# A nanobody against a YdeI/OmpD-associated protein

The target is a YdeI/OmpD-associated family protein from Streptomyces anulatus, or possibly one domain of it. The site is a mostly helical surface mixing charged and nonpolar side chains. Every structure and outcome here is computed, and none has been measured in an assay.

Target sequence: MRPVGIAVFEARDRDREEKPVWEFDAAQLARFQAEPRAWEWFSGQAPSYRKSAIHYVISAKRDETRERRLDQLIADSLEGVRLKQFRRPGT

Starting nanobody: QVQLVESGGALVQPGGSLRLSCAASGFISNIILSRWYRQAPGKEREWVAGMIIRLGHTSYEDSVKGRFTISRDDARNTVYLQMNSLKPEDTAVYYCNVLADGPYWGQGTQVTVSS

Computed backbone of the complex, before any changes:
Amino acid sequence: MRPVGIAVFEARDRDREEKPVWEFDAAQLARFQAEPRAWEWFSGQAPSYRKSAIHYVISAKRDETRERRLDQLIADSLEGVRLKQFRRPGT
Amino acid sequence: QVQLVESGGALVQPGGSLRLSCAASGFISNIILSRWYRQAPGKEREWVAGMIIRLGHTSYEDSVKGRFTISRDDARNTVYLQMNSLKPEDTAVYYCNVLADGPYWGQGTQVTVSS
């Protein structure tokens, strides 16, 4: 089913510019899934955490920063811990 | 074609140590992951240890944690697996794996732990 042309253009423009897309792209997903133990742990986490972690990775403006953040998320997931900004500090 | 070449597999007694090496036969650019797998007779290949190259982060399968250490010599572009306190259940063919543009696999090196 296809919406009318004006609605399609408006929805597509809004999706590109304004809609928060909290999904890994295909390369990021393939990279994460190349570590299946990390991916399994991450996929079992609460939806709110998963969305926050994805946003942390994808919101970086520079490619190198996104890659480093993804690798950090994978490393923490291998250890069965959340990203440190989503952990309670010890006091 | 570029291939990974493992070396260092041997017959050792329980409690012994071995160091496996993995080197590429040619150049592989932009390596993302280095990993070790093993396959015992009659069992499926299993992940043993891995390193995320950008971070130097290492991880281990529970049964080898504290006994095995993955490491990398960046200058030689070589990955090692130091295996200490070896047990008969560590007997397997050990495979090196590298992820870059795609996966690269070695042909394996036999480790046998027997008295």

Numbering runs sequentially along each chain, without an antibody scheme. The nanobody's CDR1 loop faces target residues Arg31, Ala34 and Glu35, its CDR2 lies along the helix bearing Glu67 to Glu79, and its framework Trp47 rests against target Arg37. Each step mutates the running best nanobody and is compared with it.

## The CDR3 and CDR2 loops

Step 1. How does Leu99Gln affect recognition of the target?

Prediction: Recognition suffers badly. Leu99, in CDR3, only grazes target Ala34, yet with glutamine the binder cannot be placed reliably. A polar amide may suit this nonpolar spot poorly, though so light a contact hardly explains so large a loss.

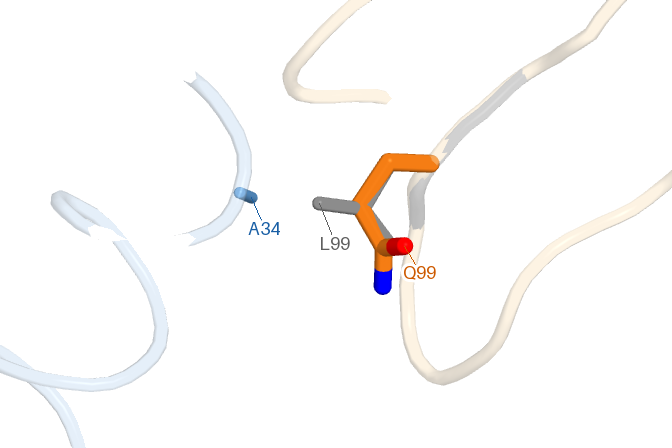
Leu99Gln is overlaid on the earlier pose beside target Ala34, with the old side chain gray, the new one orange and the target blue. In every panel, a dashed line is a polar contact in that particular model; the discussion ignores those that don't recur across predictions.

Step 2. Does Arg54Phe + Leu55Ile + Leu99Ser compromise binding?

Prediction: Yes, severely, and no dependable pose emerges. In CDR2, Arg54 forms salt bridges with target Glu67 and Asp71, while Leu55 lies against Asp71 and Gln72. Phenylalanine cannot pair with those acids, a plausible cause, but the three mutations cannot be judged separately.

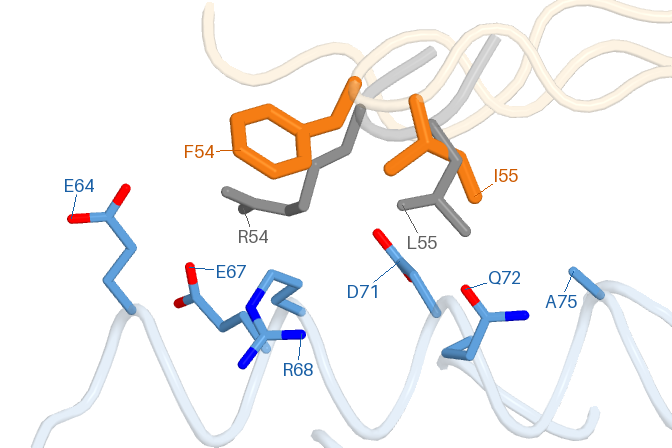
Leu55Ile and Arg54Phe are overlaid on the earlier pose near target Glu67, Arg68, Asp71 and Gln72.

Step 3. Does Ile52Val make a better or a worse binder?

Prediction: A much worse binder, whose position is uncertain. Ile52, in CDR2, nestles against target Asp71, Ile74 and Ala75. Valine is just one carbon smaller, which suggests that this patch needs isoleucine's full reach.

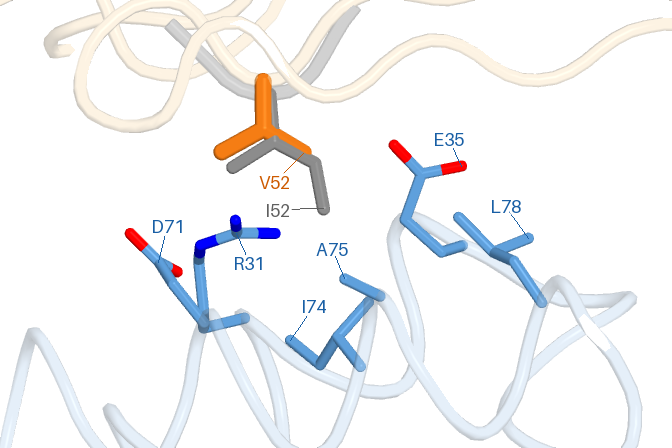
Ile52Val is overlaid on the earlier pose among target Asp71, Ile74 and Ala75.

Step 4. What does Leu55Ile + Leu99Tyr + Gly102Glu do to recognition?

Prediction: Recognition improves, and this becomes the running best. Tyr99 settles against target Ala34, which leucine only brushed, perhaps because a ring offers a broader face. Ile55 keeps target Asp71 but gives up Gln72, and CDR3 position 102 makes no lasting contact before or after. Elsewhere, binder Arg35 gains a salt bridge to target Glu35, and binder Arg54 lies closer against Glu67. For now, the credit belongs to the group.

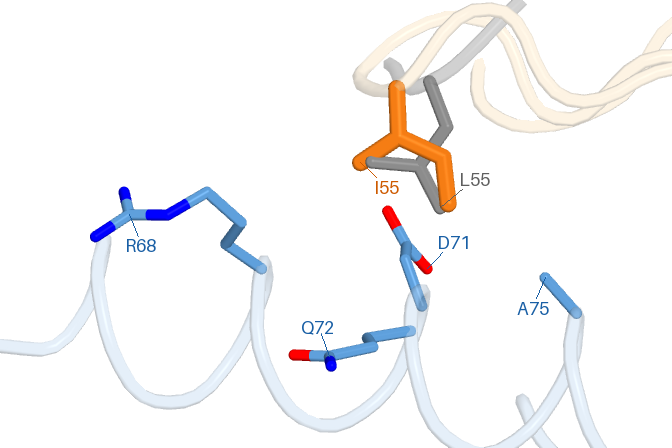
Leu55Ile is shown with target Arg68, Asp71, Gln72 and Ala75.

Step 5. Is binding compromised by Ser34Ala + Pro103Asp?

Prediction: No, it is strengthened, and both mutations join the running best. Neither binder position, 34 in CDR1 or 103 in CDR3, touches the target consistently before or after. The contacts do not explain the gain, although an effect on loop shape is conceivable.

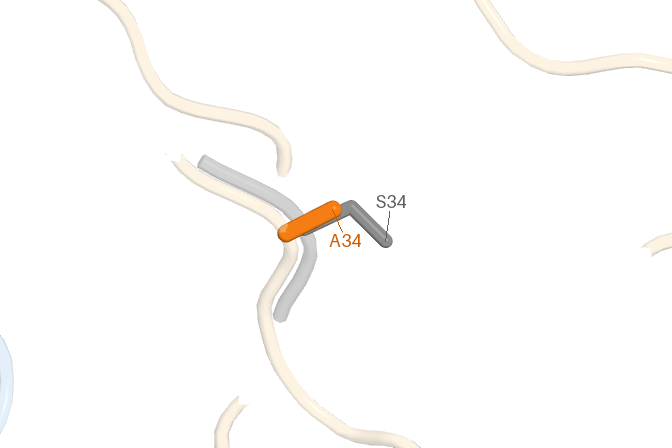
Binder mutation Ser34Ala is shown, with no target residue near enough to draw.

## CDR1 and its neighbours at the interface

Step 6. Is the binder better or worse with Leu33Arg + Arg35Ser + His57Tyr?

Prediction: Far worse, with no trustworthy pose. In the running best, CDR1's Leu33 contacts target Ala34 and Glu35, and binder Arg35 hydrogen-bonds to the backbone of that alanine. CDR2's His57 lies over target Ala75, Leu78 and Glu79, hydrogen-bonding to the glutamate. Serine is probably too short to replace arginine, but any of these mutations could be responsible.

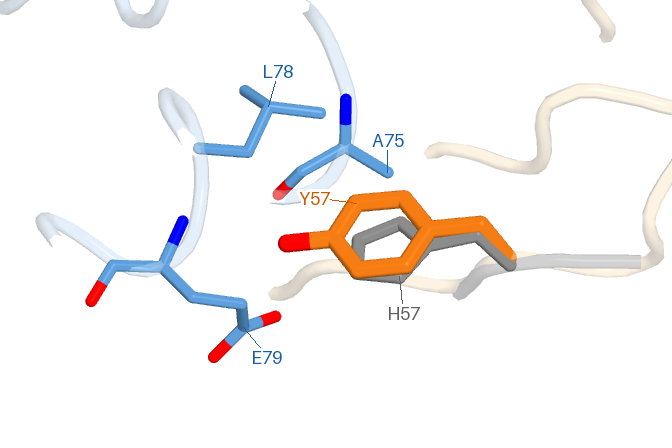
His57Tyr is overlaid on the earlier pose beside target Ala75, Leu78 and Glu79.

Step 7. How well is the target recognised after Ile32Glu + Leu33Met + Ser59Asp?

Prediction: Much less well. In CDR1, Glu32 keeps isoleucine's contact with target Arg31 and adds a salt bridge to it, while Met33 trades target Ala34 and Glu35 for Arg31 and Ile74. In CDR2, Asp59 pairs with target Arg37, where serine skimmed Leu78 and Glu79. However, the pose shifts, and binder His57 no longer lies against Glu79. The new charge pairs apparently fail to repay the disturbed fit.

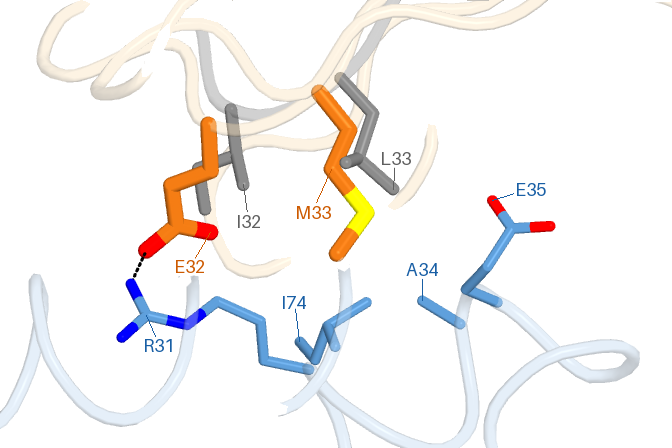
Leu33Met and Ile32Glu are shown with target Arg31, Ala34, Glu35 and Ile74.

Step 8. Does Leu33Tyr weaken binding?

Prediction: No, it strengthens it greatly and is carried into the running best. Tyrosine keeps leucine's contacts with target Ala34 and Glu35, reaches Ile74, and hydrogen-bonds to the backbone of Arg31. A large ring tipped with a hydroxyl seems well suited to spanning both parts of the site while satisfying a backbone group.

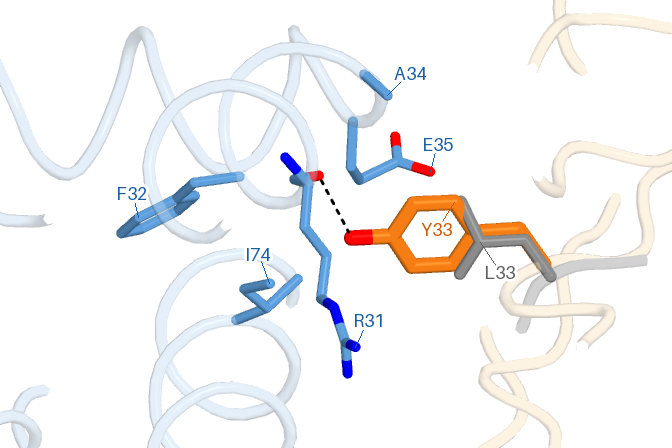
Leu33Tyr is shown among target Arg31, Phe32, Ala34, Glu35 and Ile74.

Step 9. Does Ile32Ala leave us with a better or a worse binder?

Prediction: Neither; it stays comparable, and the running best keeps Ile32. Alanine still touches target Arg31, so isoleucine's bulk appears dispensable. Binder Tyr33 now leans on Arg31 instead of Ile74, and binder Arg54 gains a hydrogen bond to the backbone of target Glu67.

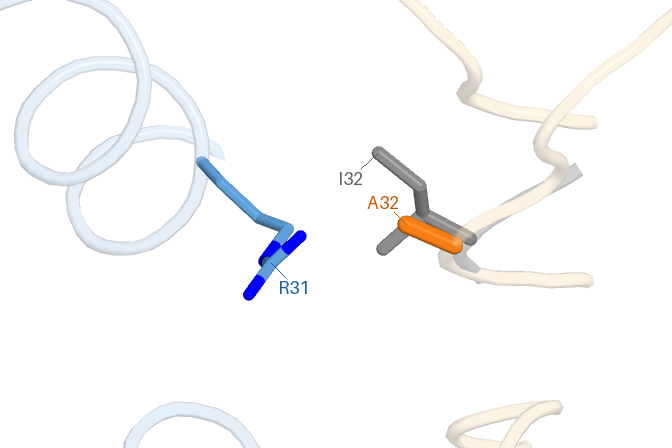
Ile32Ala is shown beside target Arg31.

Step 10. What is the effect of Ile32Tyr + Tyr33Leu + Arg54Gln on recognition?

Prediction: Recognition suffers greatly, and the pose becomes unreliable. A ring replaces the isoleucine beside target Arg31, and leucine undoes step 8. Glutamine removes a positive charge from Arg31's vicinity but cannot form salt bridges with target Glu67 and Asp71. The changes at binder positions 33 and 54 are the likelier causes, though neither is isolated here.

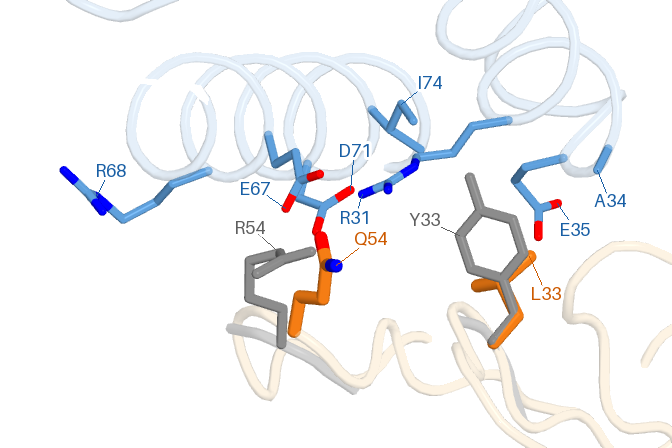
Tyr33Leu and Arg54Gln are overlaid on the earlier pose near target Arg31, Ala34, Glu35, Glu67, Asp71 and Ile74.

Step 11. Does Arg35Tyr compromise binding?

Prediction: Yes, heavily. Binder Arg35 hydrogen-bonds to the backbone of target Ala34 and pairs with target Glu35. With tyrosine, the nanobody adopts a different pose, the ring lying against target Arg68 and Gln72. The arginine's polar contacts may be what sets the original orientation.

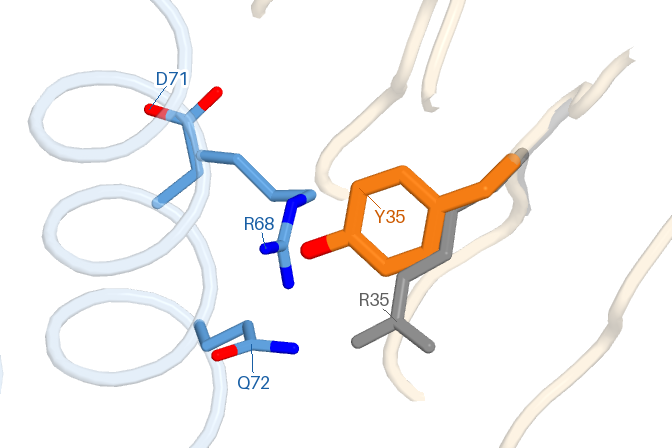
Arg35Tyr is shown with the old binder overlaid on the new pose, near target Arg68, Asp71 and Gln72.

## The loops around target Arg31, Ala34 and the Glu67–Glu79 helix

Step 12. Is Ile32Val + Tyr99Arg a change for better or worse?

Prediction: Much for the worse, with no credible placement. Valine trims the contact with target Arg31, while arginine replaces the ring on target Ala34 with a flexible, charged chain. Since binder position 32 tolerates even alanine, suspicion falls mainly on Tyr99Arg.

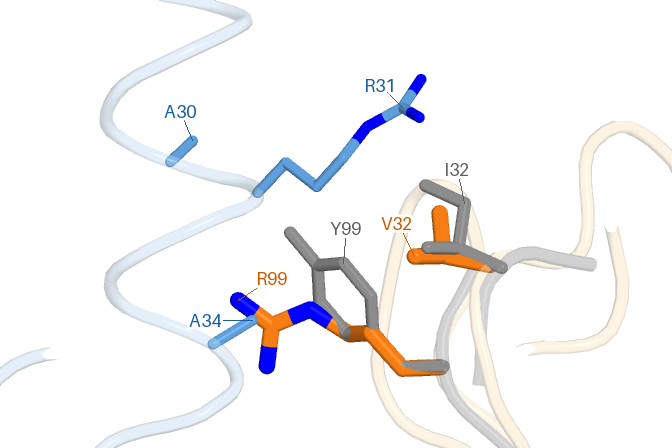
Tyr99Arg and Ile32Val are overlaid on the earlier pose beside target Ala30, Arg31 and Ala34.

Step 13. How does recognition respond to Ile32Arg + Ser59Phe?

Prediction: It suffers badly. Binder Arg32 gains a salt bridge to target Glu67 but sits against Arg31, a like charge. Phe59 presses on target Glu35 and Leu78, where serine made only glancing contact with Leu78 and Glu79. Binder Tyr33 also exchanges Ile74 for Arg31, but that happens harmlessly in step 9. Repulsion or crowding is a likelier explanation.

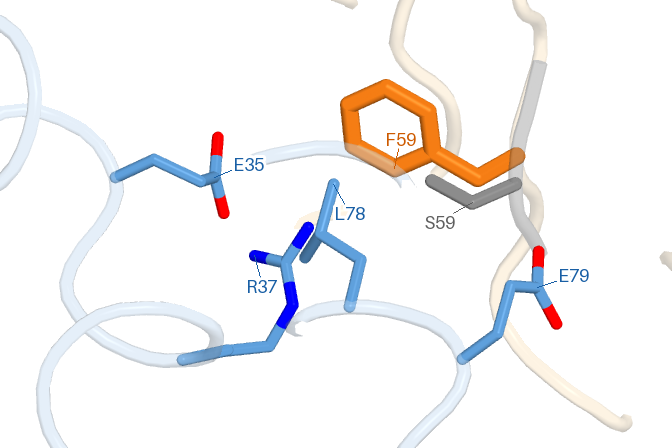
Ser59Phe is shown with target Glu35, Arg37, Leu78 and Glu79.

Step 14. Is binding impaired by Ile55Asn + Ser59Gly + Tyr99Arg?

Prediction: Yes, severely, and the binder finds no convincing pose. Asparagine replaces a hydrocarbon contact with target Asp71, glycine removes the small side chain near target Leu78, and the ring on target Ala34 is gone. Tyr99Arg is shared with step 12, which adds to the suspicion without proving it.

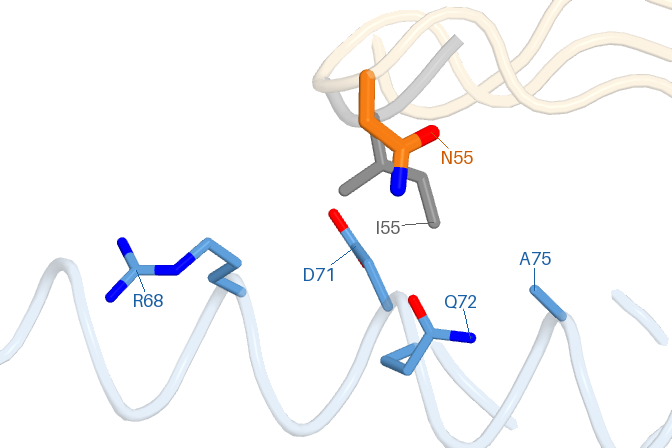
Ile55Asn is overlaid on the earlier pose near target Arg68, Asp71, Gln72 and Ala75.

Step 15. Does Arg35Ala yield a better or a worse binder?

Prediction: A worse binder, though the drop is smaller than with tyrosine. Alanine loses the hydrogen bond to target Ala34 and the salt bridge to target Glu35, and makes no stable contact of its own. Again the pose is different. With both small and large replacements reorienting the nanobody, arginine's charge and reach appear to matter.

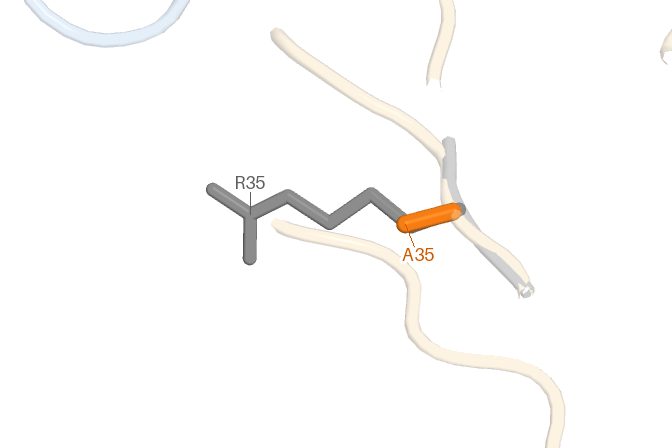
Arg35Ala is shown with the old binder overlaid on the new pose and no target residue close enough to draw.

Step 16. What happens to recognition with Ile52Tyr + Ser59Ile?

Prediction: It deteriorates sharply, leaving the pose in doubt. Tyrosine may overfill the space Ile52 occupies against target Asp71, Ile74 and Ala75, and Ile59 adds bulk near target Leu78. Either could be the cause, but together with step 3 this suggests a narrow size preference at binder position 52.

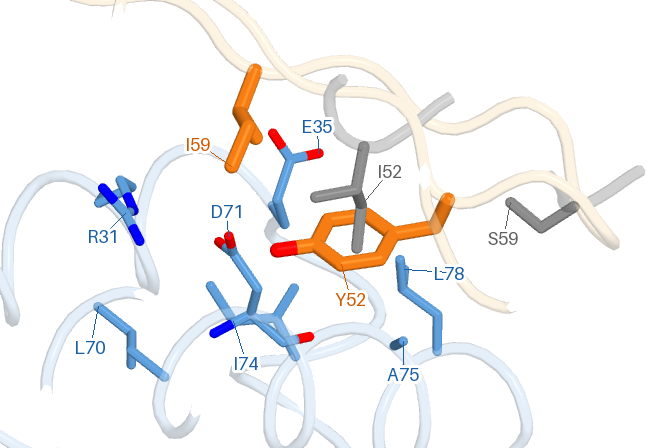
Ile52Tyr and Ser59Ile are shown near target Asp71, Ile74, Ala75 and Leu78.

Step 17. Does Arg54Tyr compromise binding?

Prediction: Yes, greatly. Tyrosine keeps the contact with target Arg68 but loses the salt bridges to Glu67 and Asp71. The pose shifts, and binder Tyr33 parts from target Ile74. Pairing with the acids seems to outweigh any repulsion from target Arg31, consistent with the phenylalanine and glutamine variants.

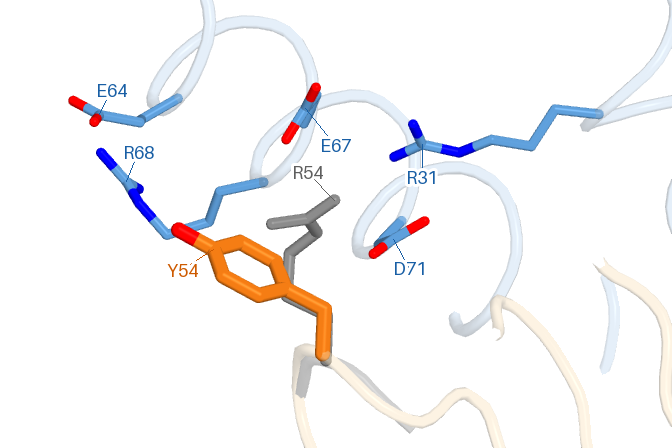
Arg54Tyr is shown with target Arg31, Glu67, Arg68 and Asp71.

Step 18. Does Tyr99Leu make the binder better or worse?

Prediction: Far worse. The ring's firm contact with target Ala34 shrinks back to leucine's light touch. This lone reversal shows that the predictions depend on Tyr99 in the running best, and suggests it contributed to the gain in step 4.

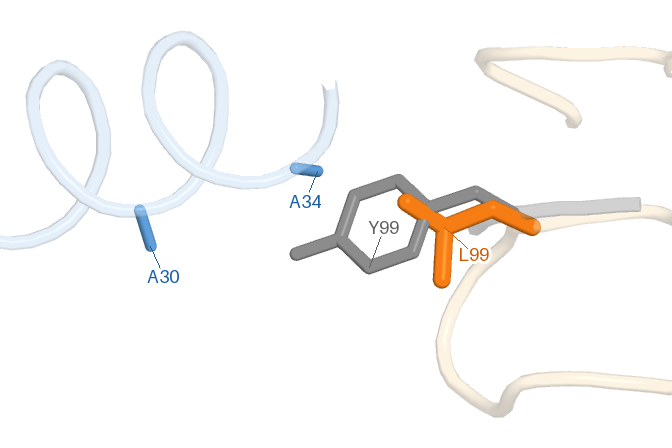
Tyr99Leu is shown beside target Ala30 and Ala34.

## The whole interface

The best design overall comes from step 8 and carries Leu33Tyr + Ser34Ala + Leu55Ile + Leu99Tyr + Gly102Glu + Pro103Asp. It is predicted to bind far better than the starting nanobody, with a confidently modelled interface.

Final nanobody: QVQLVESGGALVQPGGSLRLSCAASGFISNIIYARWYRQAPGKEREWVAGMIIRIGHTSYEDSVKGRFTISRDDARNTVYLQMNSLKPEDTAVYYCNVYADEDYWGQGTQVTVSS

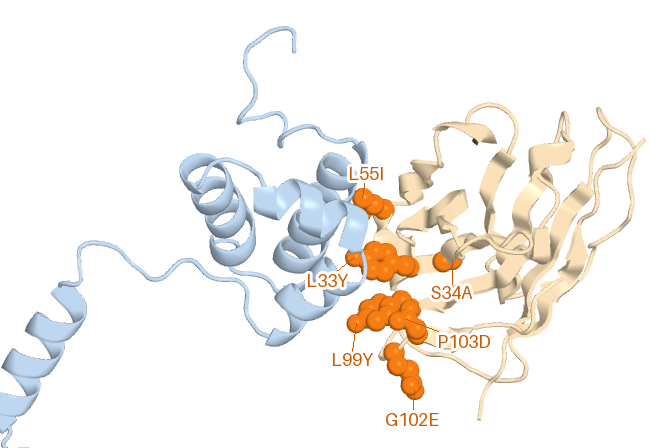
The whole final complex shows the target in pale blue and the binder in pale orange, with side chains that differ from the start as orange spheres.

What does this target want? The predictions favor tyrosine at binder position 33, spanning the backbone of target Arg31 and the Ile74 patch, and at position 99, covering target Ala34. They favor arginine at binder position 35, for target Glu35 and the Ala34 backbone, and at position 54, for target Glu67 and Asp71. Binder position 52 appears to need isoleucine's size against target Ile74 and Ala75.

Binder Trp47, Ile55 and His57 complete the interface, though none is tested alone. Position 32 accepts isoleucine or alanine, while every variant replacing Ser59 fares badly, always alongside other mutations. The predictions argue against removing either of those arginines, resizing Ile52, giving up either tyrosine, or adding salt bridges at the expense of the existing fit.